# Mutating a nanobody against acylphosphatase

The target is acylphosphatase from Pseudomonadota: MARTVHVIVFGKVQGVGYRAWTEYKARMAGLSGWVRNRRDGTVEALFSGEPDVVDAMAQACSRGPRLSAVEDVVTTEREEEPAPGFQVLPTA

The starting nanobody, numbered sequentially rather than by an antibody scheme: EVQLVESGGGLVQPGRSLTLSCAASGFTVSIYTMGWYRQAPGKQRELVAAIFKELTIEADSVKGRFTISRDNAKNSIYLQMNSLRPEDTALYYCALQLRGADYSPRDGKDYWGQGTQVTVSS

This is the structural model for those sequences.
Amino acid sequence: MARTVHVIVFGKVQGVGYRAWTEYKARMAGLSGWVRNRRDGTVEALFSGEPDVVDAMAQACSRGPRLSAVEDVVTTEREEEPAPGFQVLPTA
Amino acid sequence: EVQLVESGGGLVQPGRSLTLSCAASGFTVSIYTMGWYRQAPGKQRELVAAIFKELTIEADSVKGRFTISRDNAKNSIYLQMNSLRPEDTALYYCALQLRGADYSPRDGKDYWGQGTQVTVSS
């Protein structure tokens, strides 16, 4: 049964390749969802798929790509399943 | 030991304002990321606003209308809700998310209040 998690990432996380890194990791892991920058300086994502894989992806977000400096990650479990595939969405 | 107690909900007309309060005990609110969440009937629970250090964020649906704040002396967080709309009707929760070193959502410890009902209706 699929698990869906909404994620907000705080820290030095924009302009460091975070979205491209997230898309790559999520696609390689077979996850559906999306990632985007927010105008408040955070990165926002939704991951859906196998529960252990989703958990691992959320954990990976606490590290991010090499140039990032993640300070905290806020997660919220969701019941809704996104469309298949993983997308990078416009900055909001 | 950790307790979160929300208050300030009620029935209001569209366009009016409410302030929600969350009194915390068992931990110091200024050290952690704290958040307000809401769940309307038939909808998924959603993050409304969060505060981390000096940074506040608000969800797109409430940006410009809702503001999260913190009073360290009272160990409390607040949600100022202006220009309320019927779609803001929901049960509002204050929350603390504790994560272990691995930041797994399933392995963390979440603390939630009982929630306070906000109903926006004529």
């Amino acid at each position: 049964m699929a698990r869906t998690v909404h994620v907000i990432v705080f820290g030095k996380v924009q302009g460091v390749g975070y979205r491209a890194w997230t898309e790559y990791k999520a696609r390689m892991a077979g996850l559906s969802g999306w990632v985007r920058n927010r105008r408040d300086g955070t990165v926002e994502a939704l991951f859906s798929g196998e529960p252990d894989v989703v958990d691992a992806m959320a954990q990976a977000c606490s590290r991010g790509p090499r140039l990032s400096a993640v300070e905290d990650v806020v997660t919220t479990e969701r019941e809704e399943e996104p469309a298949p595939g993983f997308q990078v969405l416009p900055t909001a | 030991e950790v307790q979160l107690v929300e208050s300030g909900g009620g029935l209001v007309q569209p366009g009016r304002s409410l302030t929600l309060s969350c009194a915390a005990s068992g931990f110091t609110v200024s050290i952690y990321t704290m958040g307000w969440y809401r769940q309307a009937p038939g909808k998924q629970r959603e993050l409304v606003a969060a505060i981390f250090k000096e940074l506040t964020i608000e969800a797109d649906s409430v940006k410009g209308r809702f503001t999260i704040s913190r009073d360290n002396a009272k160990n409390s967080i607040y949600l100022q809700m202006n220009s309320l709309r019927p779609e803001d009707t929901a049960l509002y929760y204050c929350a603390l998310q504790l994560r272990g070193a691995d930041y797994s959502p399933r392995d963390g410890k979440d603390y939630w209040g009982q929630g306070t009902q906000v109903t926006v209706s004529s």

All structures and changes in binding described here are computed predictions, not laboratory measurements.

1. Mutating the binder's threonine 33 to methionine is expected to weaken binding greatly. In the starting design, this CDR1 threonine rests against the target's Phe10 and Val74 and hydrogen bonds to Asp72, all on beta strands. Methionine has no hydroxyl for that bond and may be too long for the space, though the mutant cannot be placed reliably enough to tell. The starting design remains the current lead.

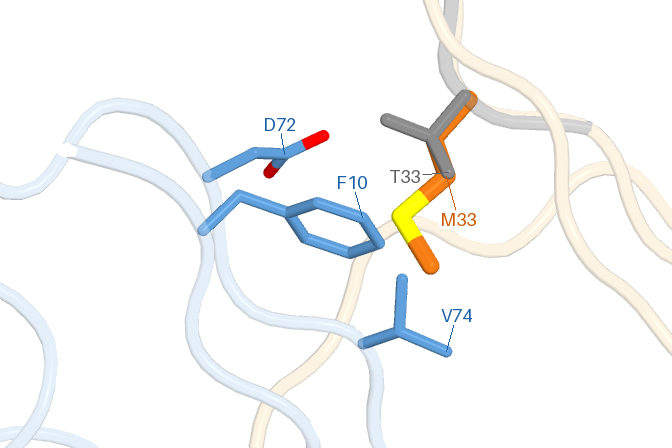
Threonine 33 to methionine, overlaid on the earlier pose, with the old side chain in gray, the new one in orange and the target's Phe10, Asp72 and Val74 in blue. Throughout, dashed lines are the polar contacts of just the one model drawn; the text goes by what most predictions agree on, which may be fewer bonds.

2. The binder with arginine 99 changed to glycine is predicted to underperform the current lead by a wide margin. Arg99, in CDR3, hydrogen bonds to the target's Thr75. Glycine removes the side chain and can make a loop floppier. Either effect could matter, but the mutant's pose is too uncertain to separate them.

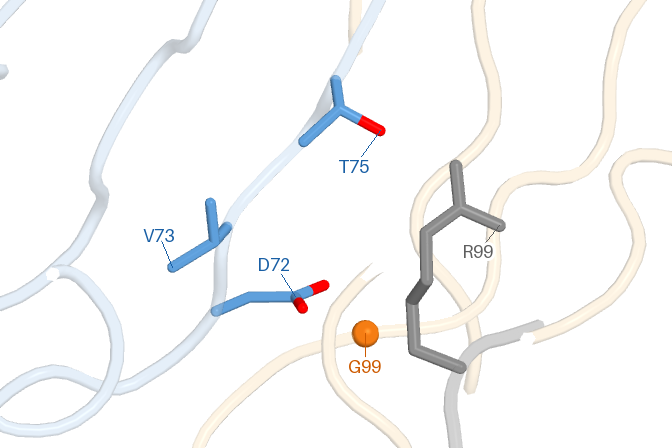
Arginine 99 to glycine, overlaid on the earlier pose, with the target's Asp72, Val73 and Thr75.

3. It would seem that changing lysine 53 to arginine leaves predicted affinity for the target lower. Lys53, in CDR2, forms a salt bridge with the target's Glu71, and so does arginine. The contacts don't explain the loss, but keeping the charge is evidently not enough, and lysine stays.

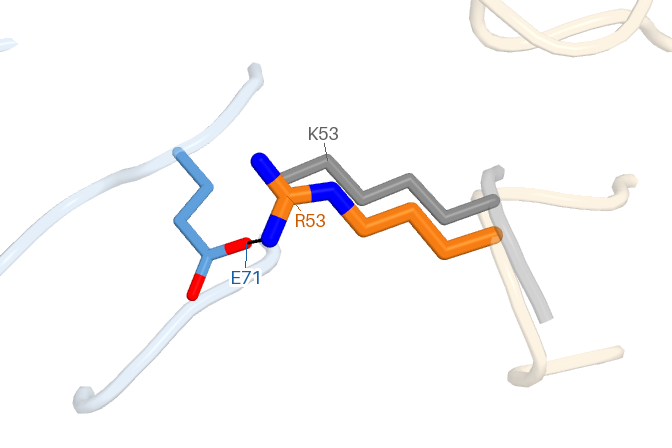
Lysine 53 to arginine, with the target's Glu71.

4. Modelled affinity after mutating proline 105 to lysine stands about level with that of the current lead. This CDR3 proline only grazes the target's Val5 and Thr75, and lysine finds no lasting partner. There appears to be little to lose or gain in the exchange, and proline is kept.

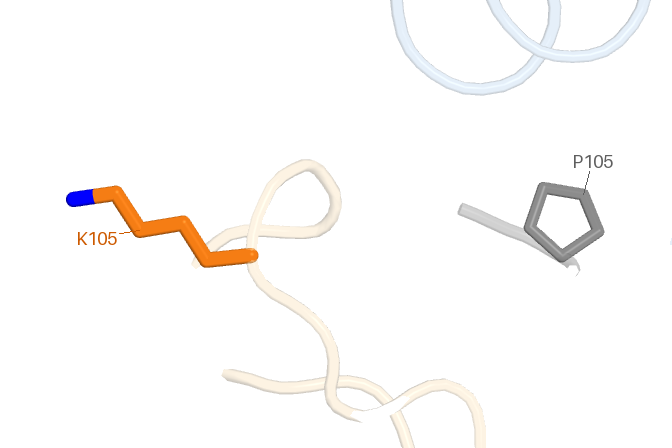
Proline 105 to lysine, with the old binder overlaid on the new pose and no target residue near enough to draw.

5. This trial changes alanine 59 to lysine, and the binder is predicted to bind more weakly than the current lead. Ala59, in CDR2, has no consistent contact with the target, and the mutant has no dependable pose, so the cause is unclear. Its neighbors Glu58 and Asp60 both engage the target's Arg38, which suggests that an added positive charge may be unwelcome here.

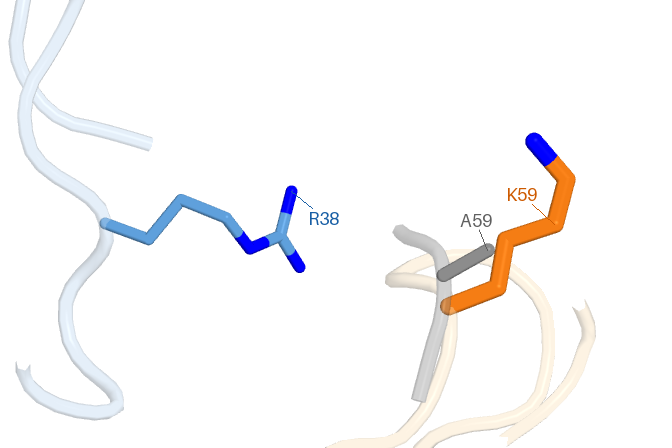
Alanine 59 to lysine, with the target's Arg38.

6. If the binder's tyrosine 103 is changed to valine, it is expected to bind the target worse. Tyr103, in CDR3, lies against Ser62 on a helix of the target. A short, branched valine may be unable to cover the surface that the ring reaches, although where this mutant sits is uncertain.

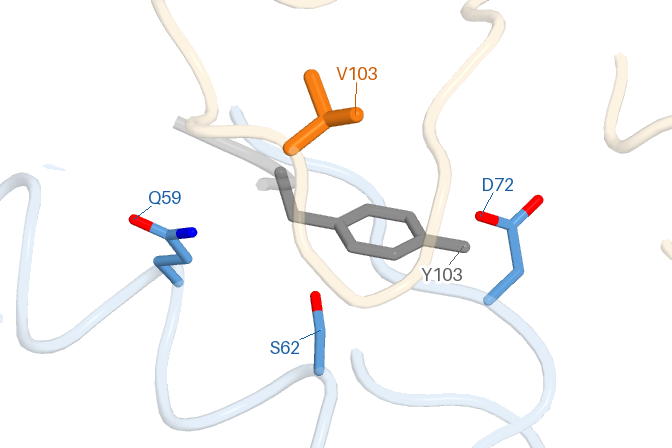
Tyrosine 103 to valine, with the target's Gln59, Ser62 and Asp72.

7. Mutating lysine 53 to asparagine is expected to weaken binding sharply. No trustworthy pose emerges, but a short, neutral asparagine cannot reproduce lysine's salt bridge to the target's Glu71. Since arginine keeps the bridge and costs less, a reasonable reading is that positive charge matters most here, with lysine's shape an added advantage.

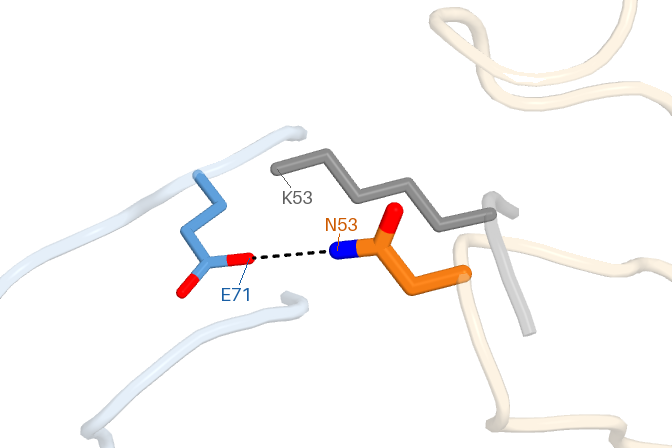
Lysine 53 to asparagine, with the target's Glu71.

8. The binder with alanine 50 changed to tyrosine falls far short of the current lead in predicted binding. Ala50, in CDR2, just brushes the target's Phe10, and with tyrosine there the complex is no longer placed with any certainty. A light contact need not mean spare room, and the large ring probably crowds the interface.

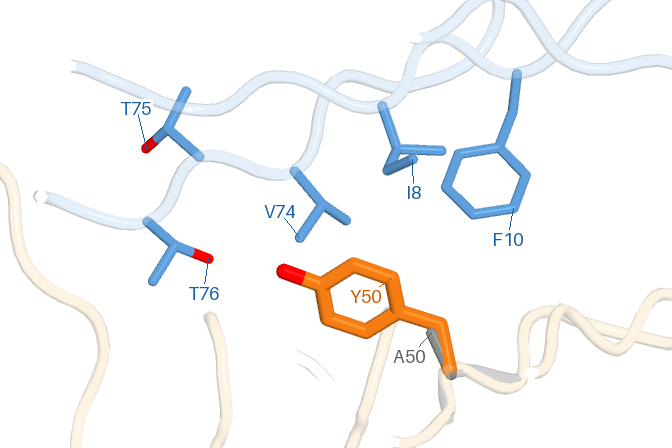
Alanine 50 to tyrosine, overlaid on the earlier pose, with the target's Ile8, Phe10, Val74, Thr75 and Thr76.

9. Changing glycine 108 to serine would seem to leave computed affinity higher. Neither residue at this CDR3 position keeps in touch with the target, so contacts offer no explanation. Serine allows fewer backbone conformations than glycine and might steady the loop. The Ser108 variant becomes the current lead.

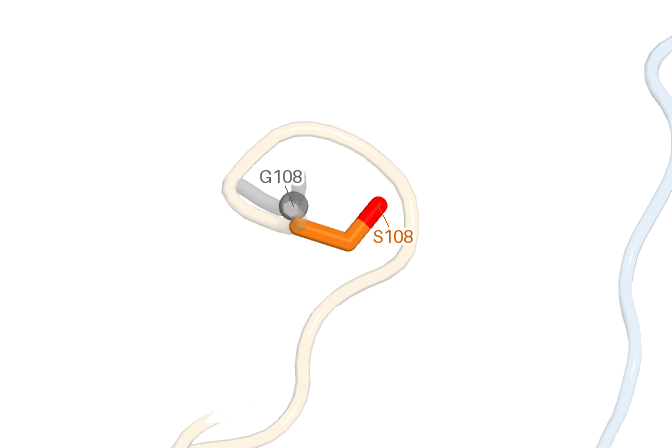
Glycine 108 to serine, with no target residue near enough to draw.

10. Predicted affinity after mutating leucine 55 to threonine stands above that of the current lead. Both side chains sit against the target's Phe10 from CDR2, while the binder's nearby Ile57 loses its own contact with that ring. No new contact accounts for the gain, but a smaller, more polar residue may fit better beside Phe10. Thr55 is carried forward with Ser108.

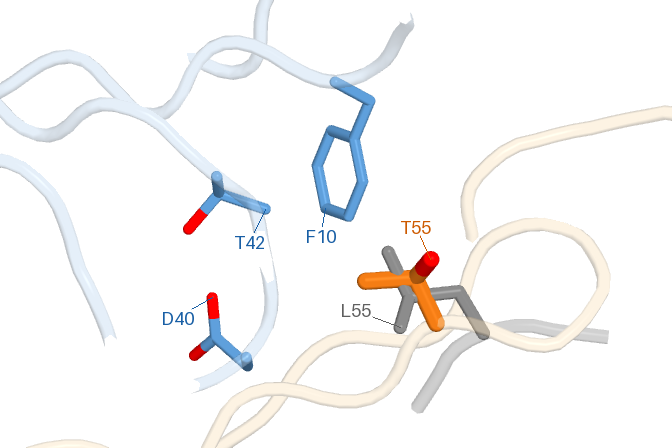
Leucine 55 to threonine, with the target's Phe10, Asp40 and Thr42.

11. This trial changes arginine 99 to isoleucine, and the binder is modelled as binding much more weakly than the current lead. In that lead, Arg99 hydrogen bonds to the backbone of the target's Val73. Isoleucine's side chain cannot do so and only skims Asp72 and Val73. The binder's Ile57 regains contact with the target's Phe10, which apparently does little to offset losing a long, polar side chain.

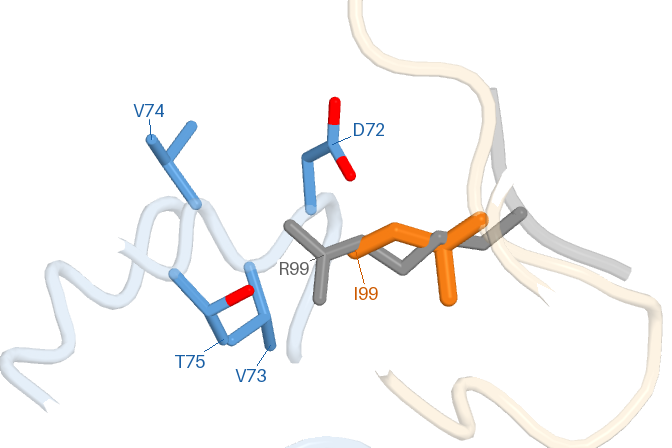
Arginine 99 to isoleucine, with the target's Asp72, Val73, Val74 and Thr75.

12. If arginine 99 is changed to glutamine, the prediction is that the binder will bind worse. Glutamine preserves the hydrogen bond to the target's Val73 backbone, which may be why it costs less than glycine or isoleucine. The remaining loss could reflect the missing positive charge near the target's Asp72. Elsewhere, the binder's Lys63 trades one like-charged neighbor on the target, Arg38, for another, Arg39. Arg99 stays.

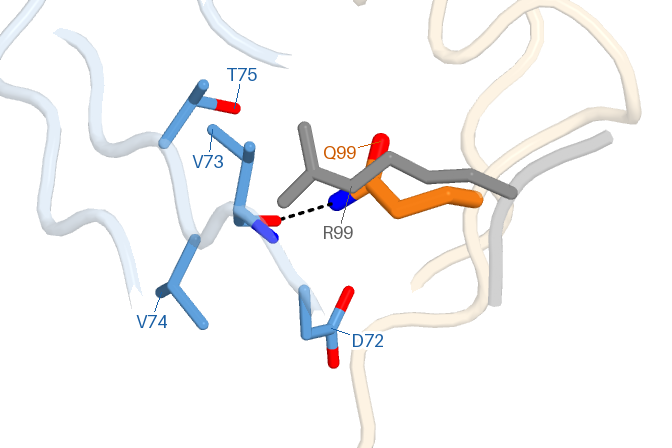
Arginine 99 to glutamine, with the target's Asp72, Val73, Val74 and Thr75.

13. Mutating phenylalanine 52 to methionine is expected to leave binding about as it is. Phe52, in CDR2, presses against the target's Phe10, Glu71 and Asp72. Methionine reaches the same residues, and the binder's Ile57 again picks up Phe10. The position seems to need hydrophobic bulk more than an aromatic ring, but with no clear gain, Phe52 is retained.

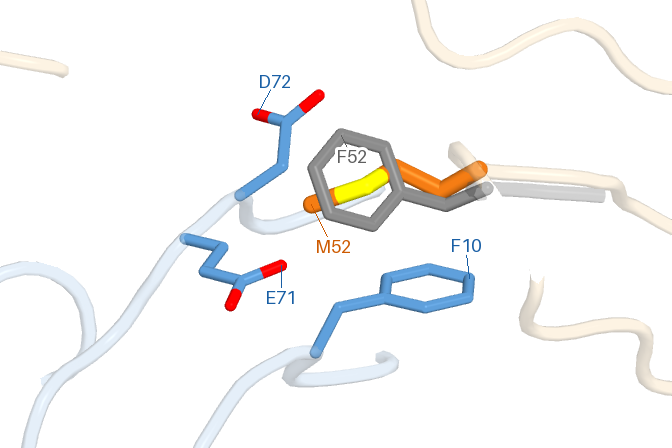
Phenylalanine 52 to methionine, with the target's Phe10, Glu71 and Asp72.

14. The binder with glutamine 97 changed to lysine is predicted to outbind the current lead. Gln97, in CDR3, hydrogen bonds to the backbone of the target's Thr75. Lysine keeps that bond and also lies against Val74, while the binder's framework Tyr37 gains a hydrogen bond to the target's Thr76. Lysine plausibly suits this strand because it offers both a hydrocarbon stem for packing and a donor at its tip. Lys97 joins the current lead.

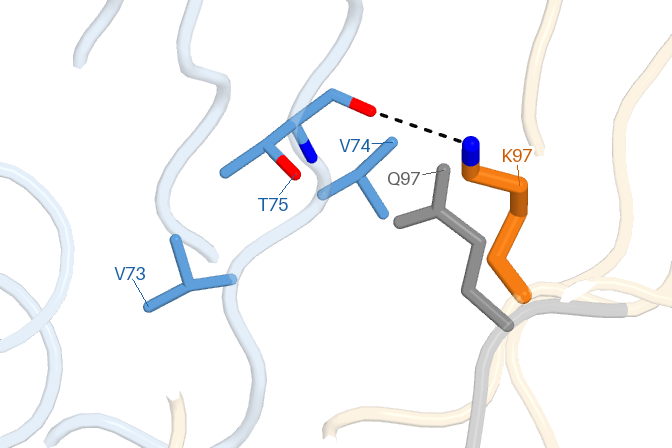
Glutamine 97 to lysine, with the target's Val73, Val74 and Thr75.

15. It would seem that changing lysine 97 to valine leaves predicted affinity far lower. Valine loses the bond to the target's Thr75 backbone and makes only glancing contact with Asp72, Val73 and Val74. Other contacts go too: the binder's Thr33 and Arg99 stop packing against the target's Phe10 and Asp72, respectively, and its Tyr37 loses the hydrogen bond to the target's Thr76. Lys97 may therefore help seat the surrounding interface.

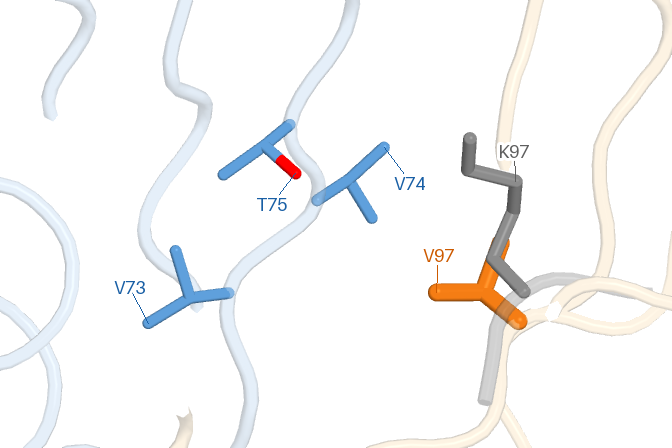
Lysine 97 to valine, with the target's Val73, Val74 and Thr75.

16. Computed affinity after mutating isoleucine 57 to valine stands above that of the current lead. Ile57, in CDR2, touches the target's Ile8, Asp40 and Thr42. Valine holds on to all of these and adds Phe10, despite being a carbon smaller. The trim may let the loop settle more snugly, since contact between this position and Phe10 has not by itself tracked with gains in earlier trials. Val57 is carried forward.

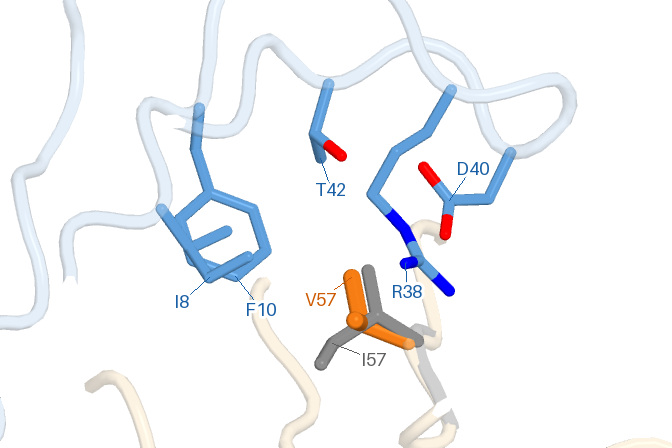
Isoleucine 57 to valine, with the target's Ile8, Phe10, Arg38, Asp40 and Thr42.

17. This trial changes phenylalanine 52 to leucine, and the binder is predicted to bind about as strongly as the current lead. Leucine still meets the target's Phe10 and Glu71 but not Asp72. The binder's Tyr37 also loses its hold on the target's Thr76, and its Lys97 no longer lies against the target's Val74. Why these losses cost so little is unclear, though the result agrees with the tolerance seen for methionine. Phe52 stays.

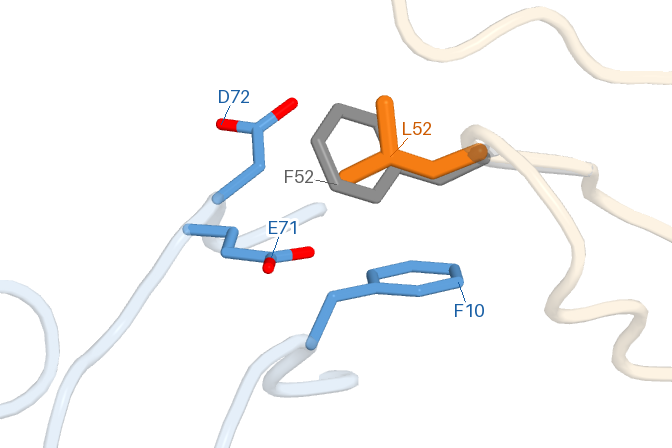
Phenylalanine 52 to leucine, with the target's Phe10, Glu71 and Asp72.

18. If threonine 55 is changed to histidine, the binder is expected to bind the target much worse. Histidine still contacts the target's Phe10, but the binder's Thr33 no longer does. The rigid ring may disturb how neighboring side chains gather around Phe10. Threonine has now fared better than both leucine and histidine, which points to a preference for a compact residue.

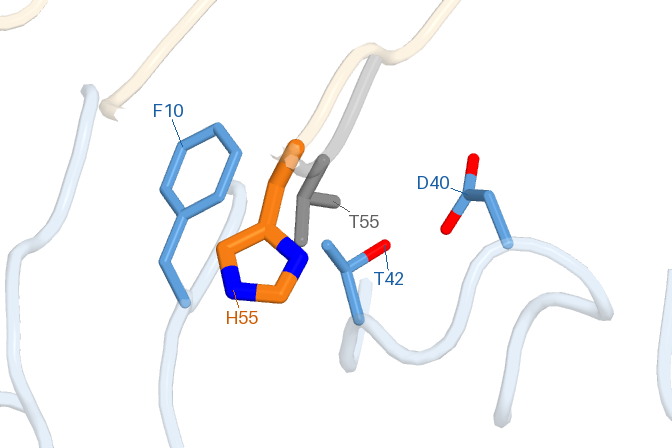
Threonine 55 to histidine, with the target's Phe10, Asp40 and Thr42.

19. Mutating lysine 97 to serine is expected to weaken binding severely. Serine keeps neither the packing against the target's Val74 nor the bond to its Thr75 backbone, and the hydrogen bond from the binder's Tyr37 to the target's Thr76 disappears as well. Serine can donate a hydrogen bond but, like valine, is probably too short for this position. Lys97 stays.

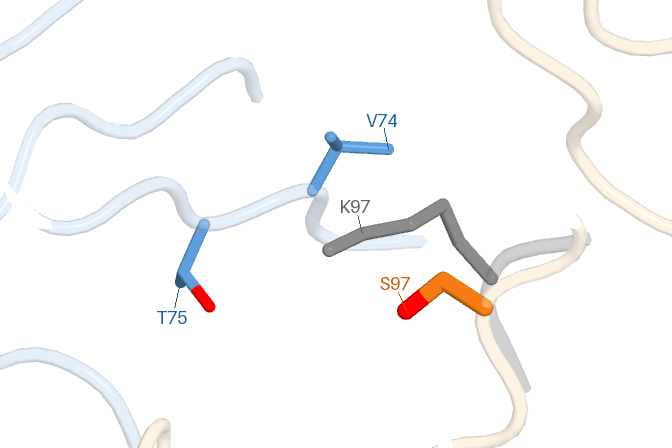
Lysine 97 to serine, with the target's Val74 and Thr75.

The best design overall comes from trial 16. It combines glycine 108 to serine, leucine 55 to threonine, glutamine 97 to lysine and isoleucine 57 to valine. Its interface is modelled with confidence, and it is predicted to bind far better than the starting nanobody.

Its sequence is: EVQLVESGGGLVQPGRSLTLSCAASGFTVSIYTMGWYRQAPGKQRELVAAIFKETTVEADSVKGRFTISRDNAKNSIYLQMNSLRPEDTALYYCALKLRGADYSPRDSKDYWGQGTQVTVSS

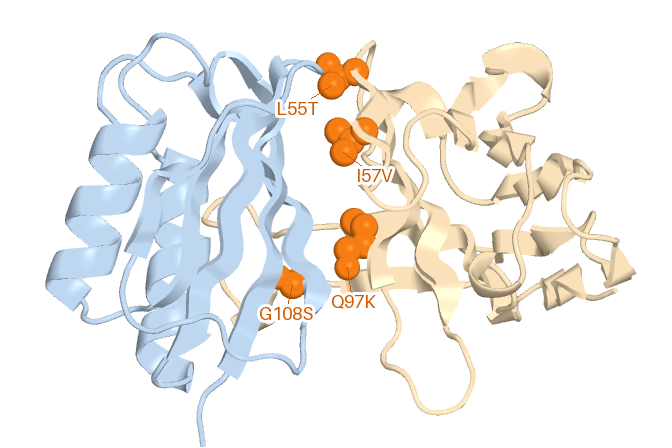
The whole final complex, with the target in pale blue, the binder in pale orange and the side chains that differ from the start as orange spheres.

The predictions favor a binder that fits closely around the target's Phe10 and forms hydrogen bonds along the strand running from Glu71 to Thr76. Around Phe10, they prefer compact side chains at the binder's Thr33, Ala50, Thr55 and Val57. Binder position 52 is more forgiving, with hydrophobic phenylalanine, methionine and leucine faring about equally.

Along the strand, they favor long, positively charged binder residues. Lys53 pairs with the target's Glu71, and Lys97 reaches over the target's Val74 to the Thr75 backbone. Arg99 beats every replacement tried, although it is not among the steady contacts in the final model. Tyrosine is preferred to valine at binder position 103, against the target's helix, and serine to glycine at 108, without direct contact. The binder's Tyr37, Gln44, Glu58 and Asp60 also meet the target, the last through salt bridges to Arg36 and Arg38, but their importance is untested.

The predictions argue against extra bulk at binder positions 33, 50 and 55, short or nonpolar side chains at 97 and 99, and lysine at 59. They also favor leaving Lys53 alone, since even arginine, with the same charge and the same salt bridge, is expected to weaken binding.